Student: One acidic side chain, a glutamate on a helix, seems to sit at the heart of this site. The target is a bacterial YCII-related domain-containing protein, and the binder is a nanobody. Numbering simply runs along each chain.
Target sequence: MYIVSLNYTAPLEKIDNLLEEHVQFLHAKYEAGIFIASGRKVPRTGGVIMARGCDLETLRAHLAEDPFHREQAATYEITEFSPTMTAAGFEALKD
Starting nanobody: DVQLQASGGGSVQAGGSLRLSCVASQNNIENILMGWYRQVPGSQRERVALIYGDLTLYAGSVEGRFTISRDNAKNSIYLQMNNLKPEDSAVYYCRAFYKRFYWGQGTQVTVSS

A model of the two together, with the target as the first chain:
């Protein structure tokens, strides 16, 4: 499983102009079964994406389709981990 | 499919106010990206305002005069338009993203000098 930490590198005005296309990108990857969850960072400095179902090279290709990536408006840090423990009701997250 | 029903358009003198409403058929709209666009004949639709969770965004031309809001209990968003100007005259459209983008029918706003 991957945790993708994206950090904005452009002014929020540019981020806001790309937001609708970014949301469309996220939902395409939910439909493909690659993204599990996502959200904005608090404070609003970027976002976080939870992903699985592909290798790192394939994940980077998916992330390159993000309008924030295309417009050089964010950087992406990827952490891979193996979820071996979960709370009750979250067993679907386990490896 | 999501259905969007926009209303509240009309004619008003410059400096006046109008409130647009858009009712969505989809429940739980707090996590849905929604917004208002407007179009004058011969031009592309331009974004006026967006709402997404606790985030609201405005076009520079309307900032400080227009306010977007959401009532989750009524599955509705609103556009409060204050200090209206003749250049605000357009057909206003509600838009939502739920798996894909959906448009409501337009509502005409006419601002007289």
């Amino acid at each position: 499983m991957y945790i993708v930490s994206l950090n904005y590198t452009a002014p929020l005005e540019k981020i806001d102009n790309l937001l609708e296309e970014h949301v469309q990108f996220l939902h395409a990857k939910y439909e493909a079964g690659i993204f599990i969850a996502s959200g904005r960072k608090v404070p609003r400095t970027g976002g976080v994406i939870m992903a699985r179902g592909c290798d790192l090279e394939t994940l980077r290709a998916h992330l390159a389709e993000d309008p924030f990536h295309r417009e050089q408006a964010a950087t992406y840090e990827i952490t891979e981990f193996s979820p071996t423990m979960t709370a009750a009701g979250f067993e679907a997250l386990k490896d | 499919d999501v259905q969007l029903q926009a209303s509240g358009g009309g004619s008003v003198q410059a400096g006046g106010s109008l409130r647009l409403s858009c009712v969505a058929s989809q429940n739980n709209i707090e996590n849905i990206l929604m917004g208002w666009y407007r179009q004058v004949p011969g031009s592309q639709r331009e974004r006026v305002a967006l709402i997404y969770g606790d985030l609201t965004l405005y076009a520079g031309s309307v900032e400080g005069r227009f306010t977007i809001s959401r009532d989750n209990a009524k599955n509705s968003i609103y556009l409060q338009m204050n200090n209206l100007k003749p250049e605000d005259s357009a057909v206003y459209y509600c838009r939502a993203f739920y798996k894909r983008f959906y448009w409501g029918q337009g509502t005409q706003v006419t601002v007289s000098s």
The glutamate is the target's Glu20. What meets it?

Tutor: Several binder residues at once. Arg95 and Arg47 form salt bridges with it, Tyr37 hydrogen-bonds to it, and Leu33, Leu50 and Phe101 lie against it. Around that center, the binder's Phe97 covers target Val23, Gln24 and His27, while Leu55 and Leu57 reach target Arg40, Arg44 and Asp16. Asp54 pairs with target Arg40. All of this, shapes and verdicts alike, is computed: a model's scoring of the interface, not a laboratory measurement.

Student: Start with L55I. In the binder's CDR2, Leu55 rests on the target's Arg40 and Arg44. What does isoleucine do?

Tutor: Predicted binding is essentially unchanged, so the starting design remains the current lead. Ile55 keeps both arginines and adds target Leu19. The likely reason is that one aliphatic side chain replaces another of equal size.

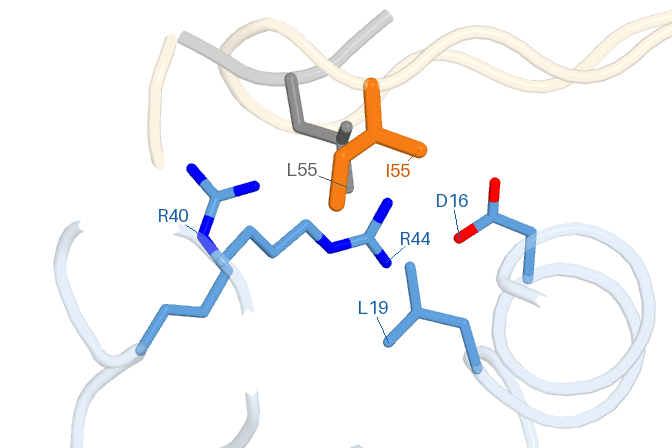
L55I, with the old side chain in gray, the new one in orange and target residues Asp16, Leu19, Arg40 and Arg44 in blue. The close-ups each come from a single predicted structure, whose polar contacts are dashed; the text goes by what most predictions agree on, which may be fewer bonds.

Student: Next, L50F, also in CDR2. Leu50 lies against target Glu20. How does a larger, aromatic side chain fare?

Tutor: The calculation disfavors it, and the lead stands. The model finds no dependable placement for this candidate, so there are no new contacts to read. Perhaps the ring is too bulky for the space leucine fills.

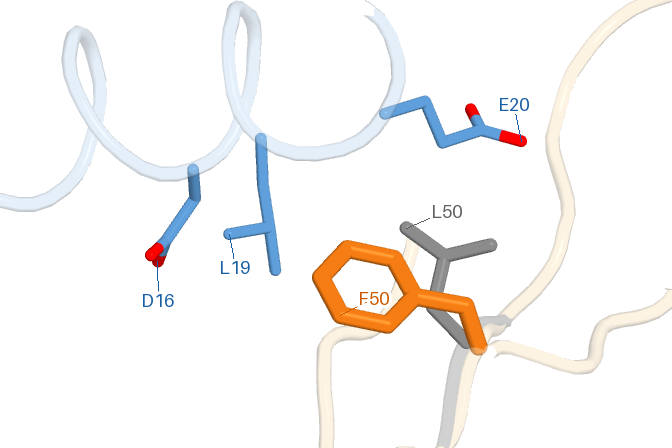
L50F laid onto the earlier design's pose, near target residues Asp16, Leu19 and Glu20.

Student: In CDR3, Phe101 covers target Glu20 and Gln24. The change is F101R, which places a positive charge near an acid.

Tutor: Predicted binding is reduced, and the lead doesn't change. The modelled pose is too uncertain to show whether Arg101 ever pairs with Glu20. Losing a broad nonpolar ring may cost more than the charge returns.

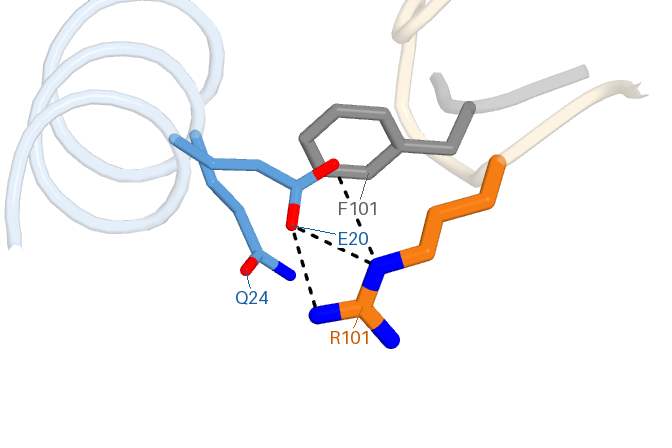
F101R beside target residues Glu20 and Gln24.

Student: Now L57I. Leu57, at the far end of CDR2, touches target Asp16. Does moving the branch of the side chain matter?

Tutor: It is strongly favored by the calculation, and the current lead now carries Ile57. Yet Ile57 touches the same Asp16 that Leu57 did, so the contacts don't explain the size of the gain.

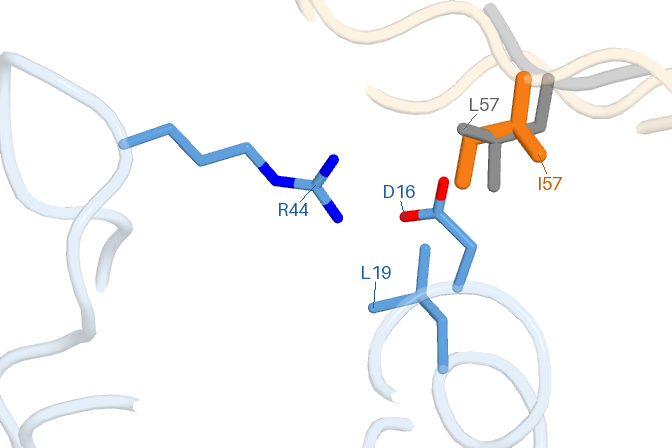
L57I near target residues Asp16, Leu19 and Arg44.

Student: With Ile57 in place, consider L55M. Leu55 still sits on target Arg40 and Arg44, and methionine is nonpolar too.

Tutor: Predicted binding is much reduced, so Leu55 stays. No trustworthy pose emerges for the candidate. Methionine's more flexible chain could be harder to settle here, though that is only an inference.

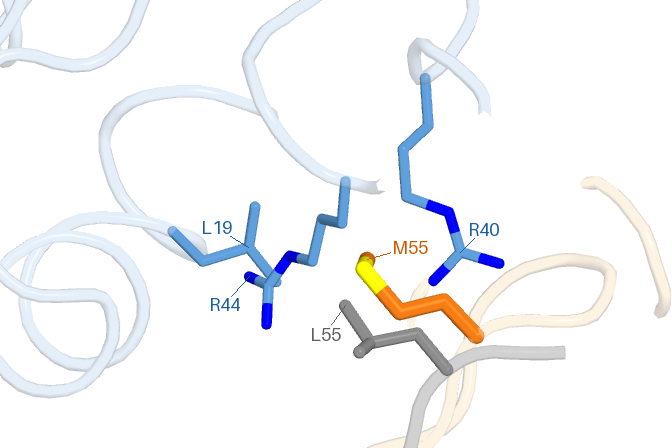
L55M near target residues Leu19, Arg40 and Arg44.

Student: Then F97Y. Phe97, in CDR3, covers target Val23, Gln24 and His27, and tyrosine adds just a hydroxyl.

Tutor: The calculation disfavors this one, and the lead holds. Tyr97 keeps Gln24 and His27 but loses Val23. Elsewhere, binder Arg47 gains a hydrogen bond to the backbone of target Asp16, while the backbone of binder Tyr52 loses one to target Arg40. A polar hydroxyl probably suits the neighborhood of nonpolar Val23 poorly.

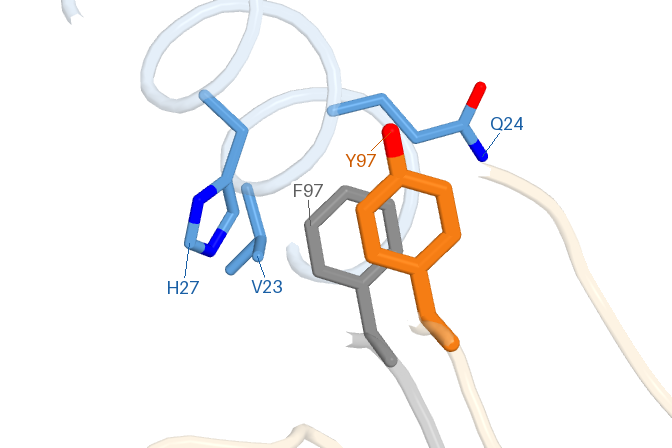
F97Y near target residues Val23, Gln24 and His27.

Student: What about F97R at that same position, where Phe97 meets Val23, Gln24 and His27?

Tutor: Predicted binding falls sharply, and Phe97 is retained. The model can't place this candidate with any assurance. A charged side chain is likely a poor replacement for one that covers Val23.

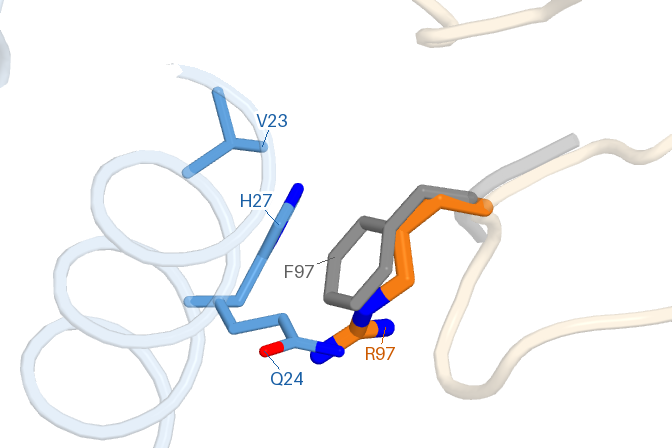
F97R near target residues Val23, Gln24 and His27.

Student: Back to CDR2 for L55V. Valine is nonpolar like Leu55, which touches target Arg40 and Arg44, but smaller.

Tutor: It is strongly disfavored, and the current lead is untouched. The predicted pose is unreliable, so lost contacts can't be counted. Valine may simply be too short to cover the two arginines.

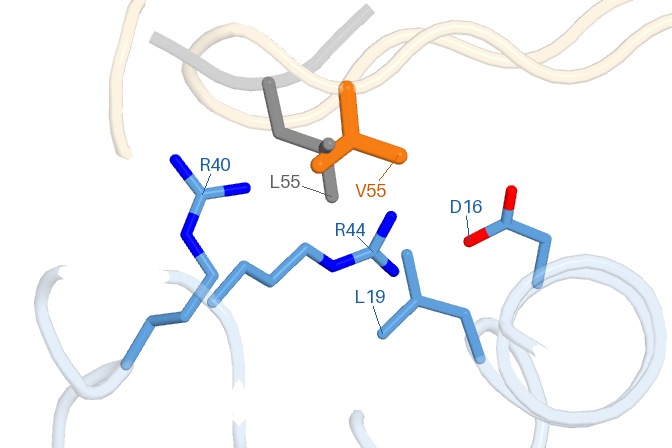
L55V near target residues Asp16, Leu19, Arg40 and Arg44.

Student: Position 57 again: I57N. Ile57 touches target Asp16, and asparagine is polar.

Tutor: Here predicted binding is much reduced, and Ile57 remains. Asn57 comes without a confident pose. The likely problem is the loss of nonpolar surface, which a polar side chain beside Asp16 doesn't make up for.

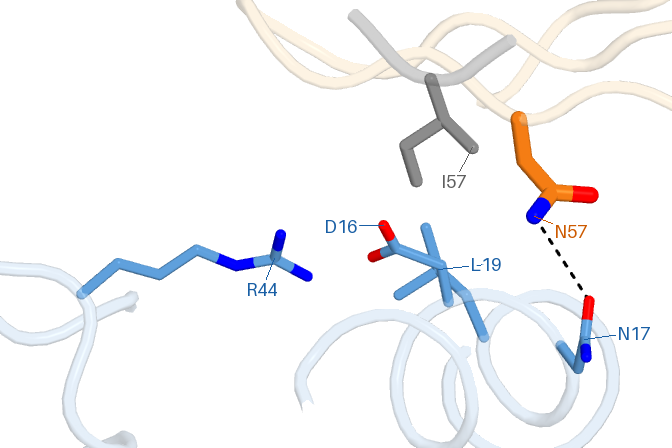
I57N near target residues Asp16, Asn17, Leu19 and Arg44.

Student: L33R is in CDR1. Leu33 lies against target Glu20 and Val23, so arginine would bring charge close to Glu20.

Tutor: The calculation disfavors it by a wide margin, and Leu33 stays. Nothing firm can be said about where Arg33 goes. Since Leu33 also covers Val23, a charged side chain probably gives up nonpolar contact there.

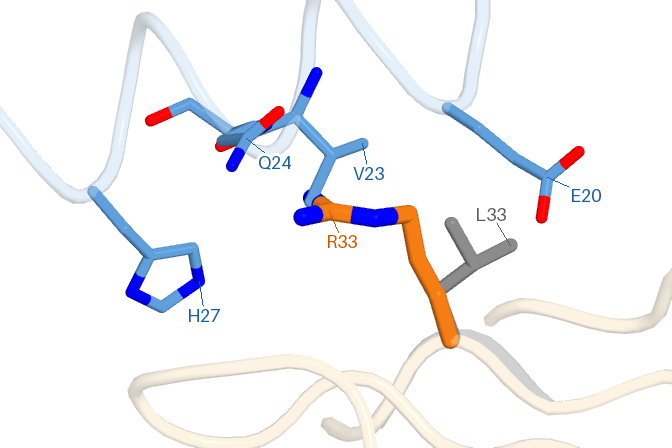
L33R laid onto the earlier design's pose, near target residues Glu20, Val23, Gln24 and His27.

Student: Y98F removes a hydroxyl in CDR3. Tyr98 has no steady contact with the target, so can it matter?

Tutor: Predicted binding is improved, and the current lead now carries both Ile57 and Phe98. Phe98 has no steady target contact either, so the contacts leave this gain unexplained.

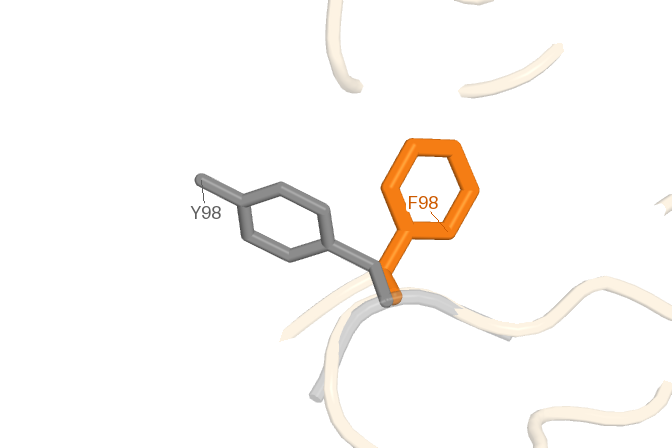
Y98F, with no target residue close enough to be drawn.

Student: Now L55M on this newer lead. Leu55 still touches target Arg40 and Arg44.

Tutor: It is disfavored again, and the lead keeps Leu55. This time the pose is readable: Met55 touches both arginines, but the backbone of binder Tyr52 no longer hydrogen-bonds to target Arg40. That loss may contribute to the result.

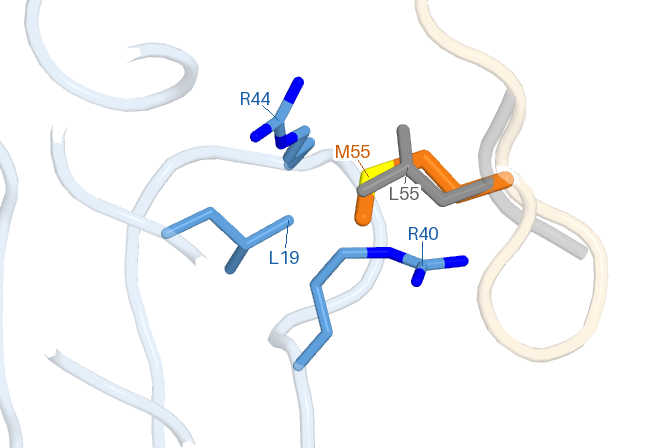
L55M on the newer lead, near target residues Leu19, Arg40 and Arg44.

Student: And L50F on the same lead, with Leu50 against target Glu20?

Tutor: Predicted binding is reduced here too, so Leu50 stays. Phe50 now rests on target Leu19 instead of Glu20. The larger ring seems to trade one neighbor for another without benefit.

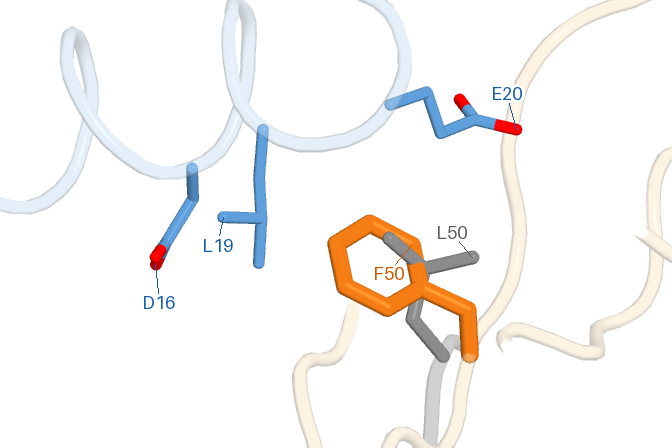
L50F on the newer lead, near target residues Asp16, Leu19 and Glu20.

Student: L55Y puts a large aromatic side chain where Leu55 meets target Arg40 and Arg44.

Tutor: The calculation strongly disfavors it, and the lead is kept. The candidate has no well-defined pose. Tyrosine's extra bulk or its polar hydroxyl may be at fault, but the prediction can't separate the two.

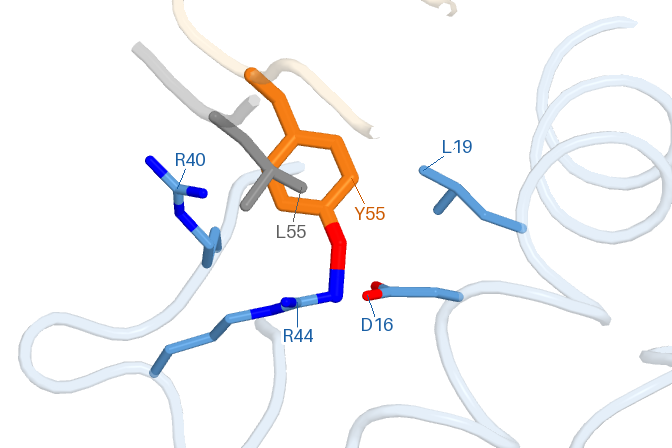
L55Y near target residues Asp16, Leu19, Arg40 and Arg44.

Student: F97V shrinks the side chain that covers target Val23, Gln24 and His27. What happens?

Tutor: It is favored by the calculation, and the current lead now has Ile57, Phe98 and Val97. Val97 touches target Glu20, Val23 and Gln24, giving up His27. Nearby, the backbone of binder Asn31 hydrogen-bonds to His27, Leu33 gains target Leu19, and Tyr37 lies against Glu20. A smaller nonpolar side chain may let its neighbors come closer.

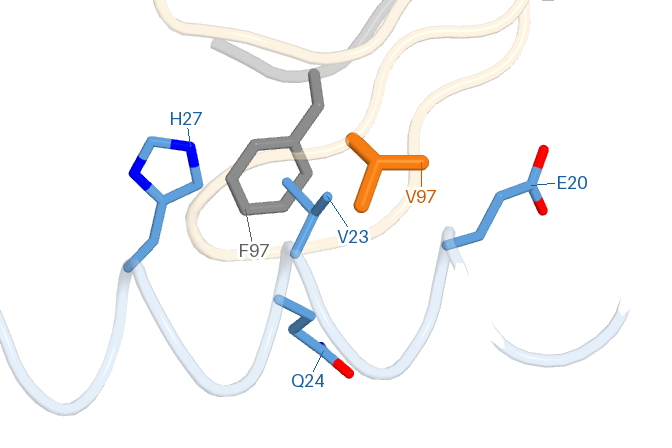
F97V near target residues Glu20, Val23, Gln24 and His27.

Student: L55Y once more, on this lead. Leu55 still covers target Arg40 and Arg44.

Tutor: Predicted binding is reduced, and Leu55 stays. Yet Tyr55 makes more contacts: it hydrogen-bonds to target Asp16 and Arg44 and touches Asp16, Leu19, Arg40 and Arg44. Meanwhile, binder Arg47 loses its hydrogen bond to the backbone of Asp16, and the backbone of Tyr52 loses its bond to Arg40. Those losses may outweigh the gains.

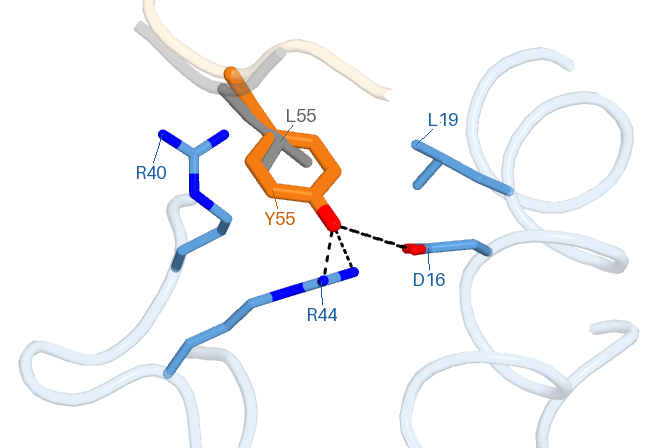
L55Y on the latest lead, near target residues Asp16, Leu19, Arg40 and Arg44.

Student: So which design finishes best?

Tutor: The one with L57I + Y98F + F97V, whose predicted binding is strongly improved over the start.
Final nanobody: DVQLQASGGGSVQAGGSLRLSCVASQNNIENILMGWYRQVPGSQRERVALIYGDLTIYAGSVEGRFTISRDNAKNSIYLQMNNLKPEDSAVYYCRAVFKRFYWGQGTQVTVSS

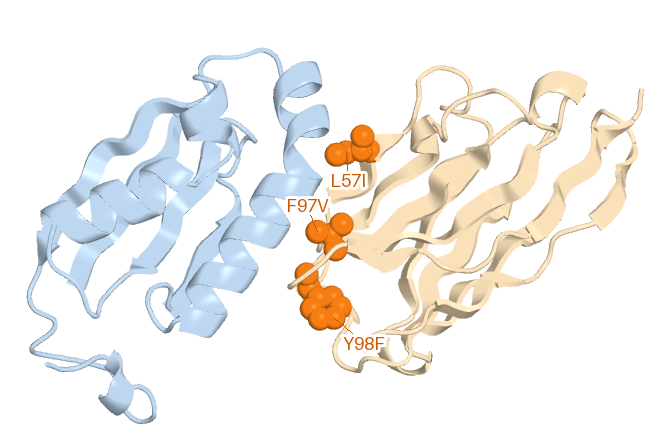
The whole final complex, with the target in pale blue, the binder in pale orange and the changed side chains as orange spheres.

Student: What, then, does this target want from a binder?

Tutor: The predictions favor nonpolar side chains of fitted size around the target's Glu20 helix. At binder position 57, isoleucine beats leucine, and polar asparagine does badly. Position 55 is best left as leucine: isoleucine merely matches it, and was tried only on the starting design, while valine, methionine and tyrosine all do worse. Position 50 prefers leucine to phenylalanine. Position 97 wants something small and nonpolar, with valine ahead of phenylalanine, and tyrosine and arginine behind. Phenylalanine is favored over tyrosine at 98, for reasons the contacts leave open.

Student: And charge?

Tutor: It seems to help only in certain places. In the final model, binder Arg95 pairs with target Glu20, Asp54 with Arg40, and Lys99 with Glu31. Those look worth keeping, though no change tested them. Arginine at 33, 97 or 101 is disfavored, even with Glu20 close to two of those positions. So avoid swapping nonpolar cover for charge, and don't judge a candidate by its number of contacts: Tyr55 gains several and still loses ground.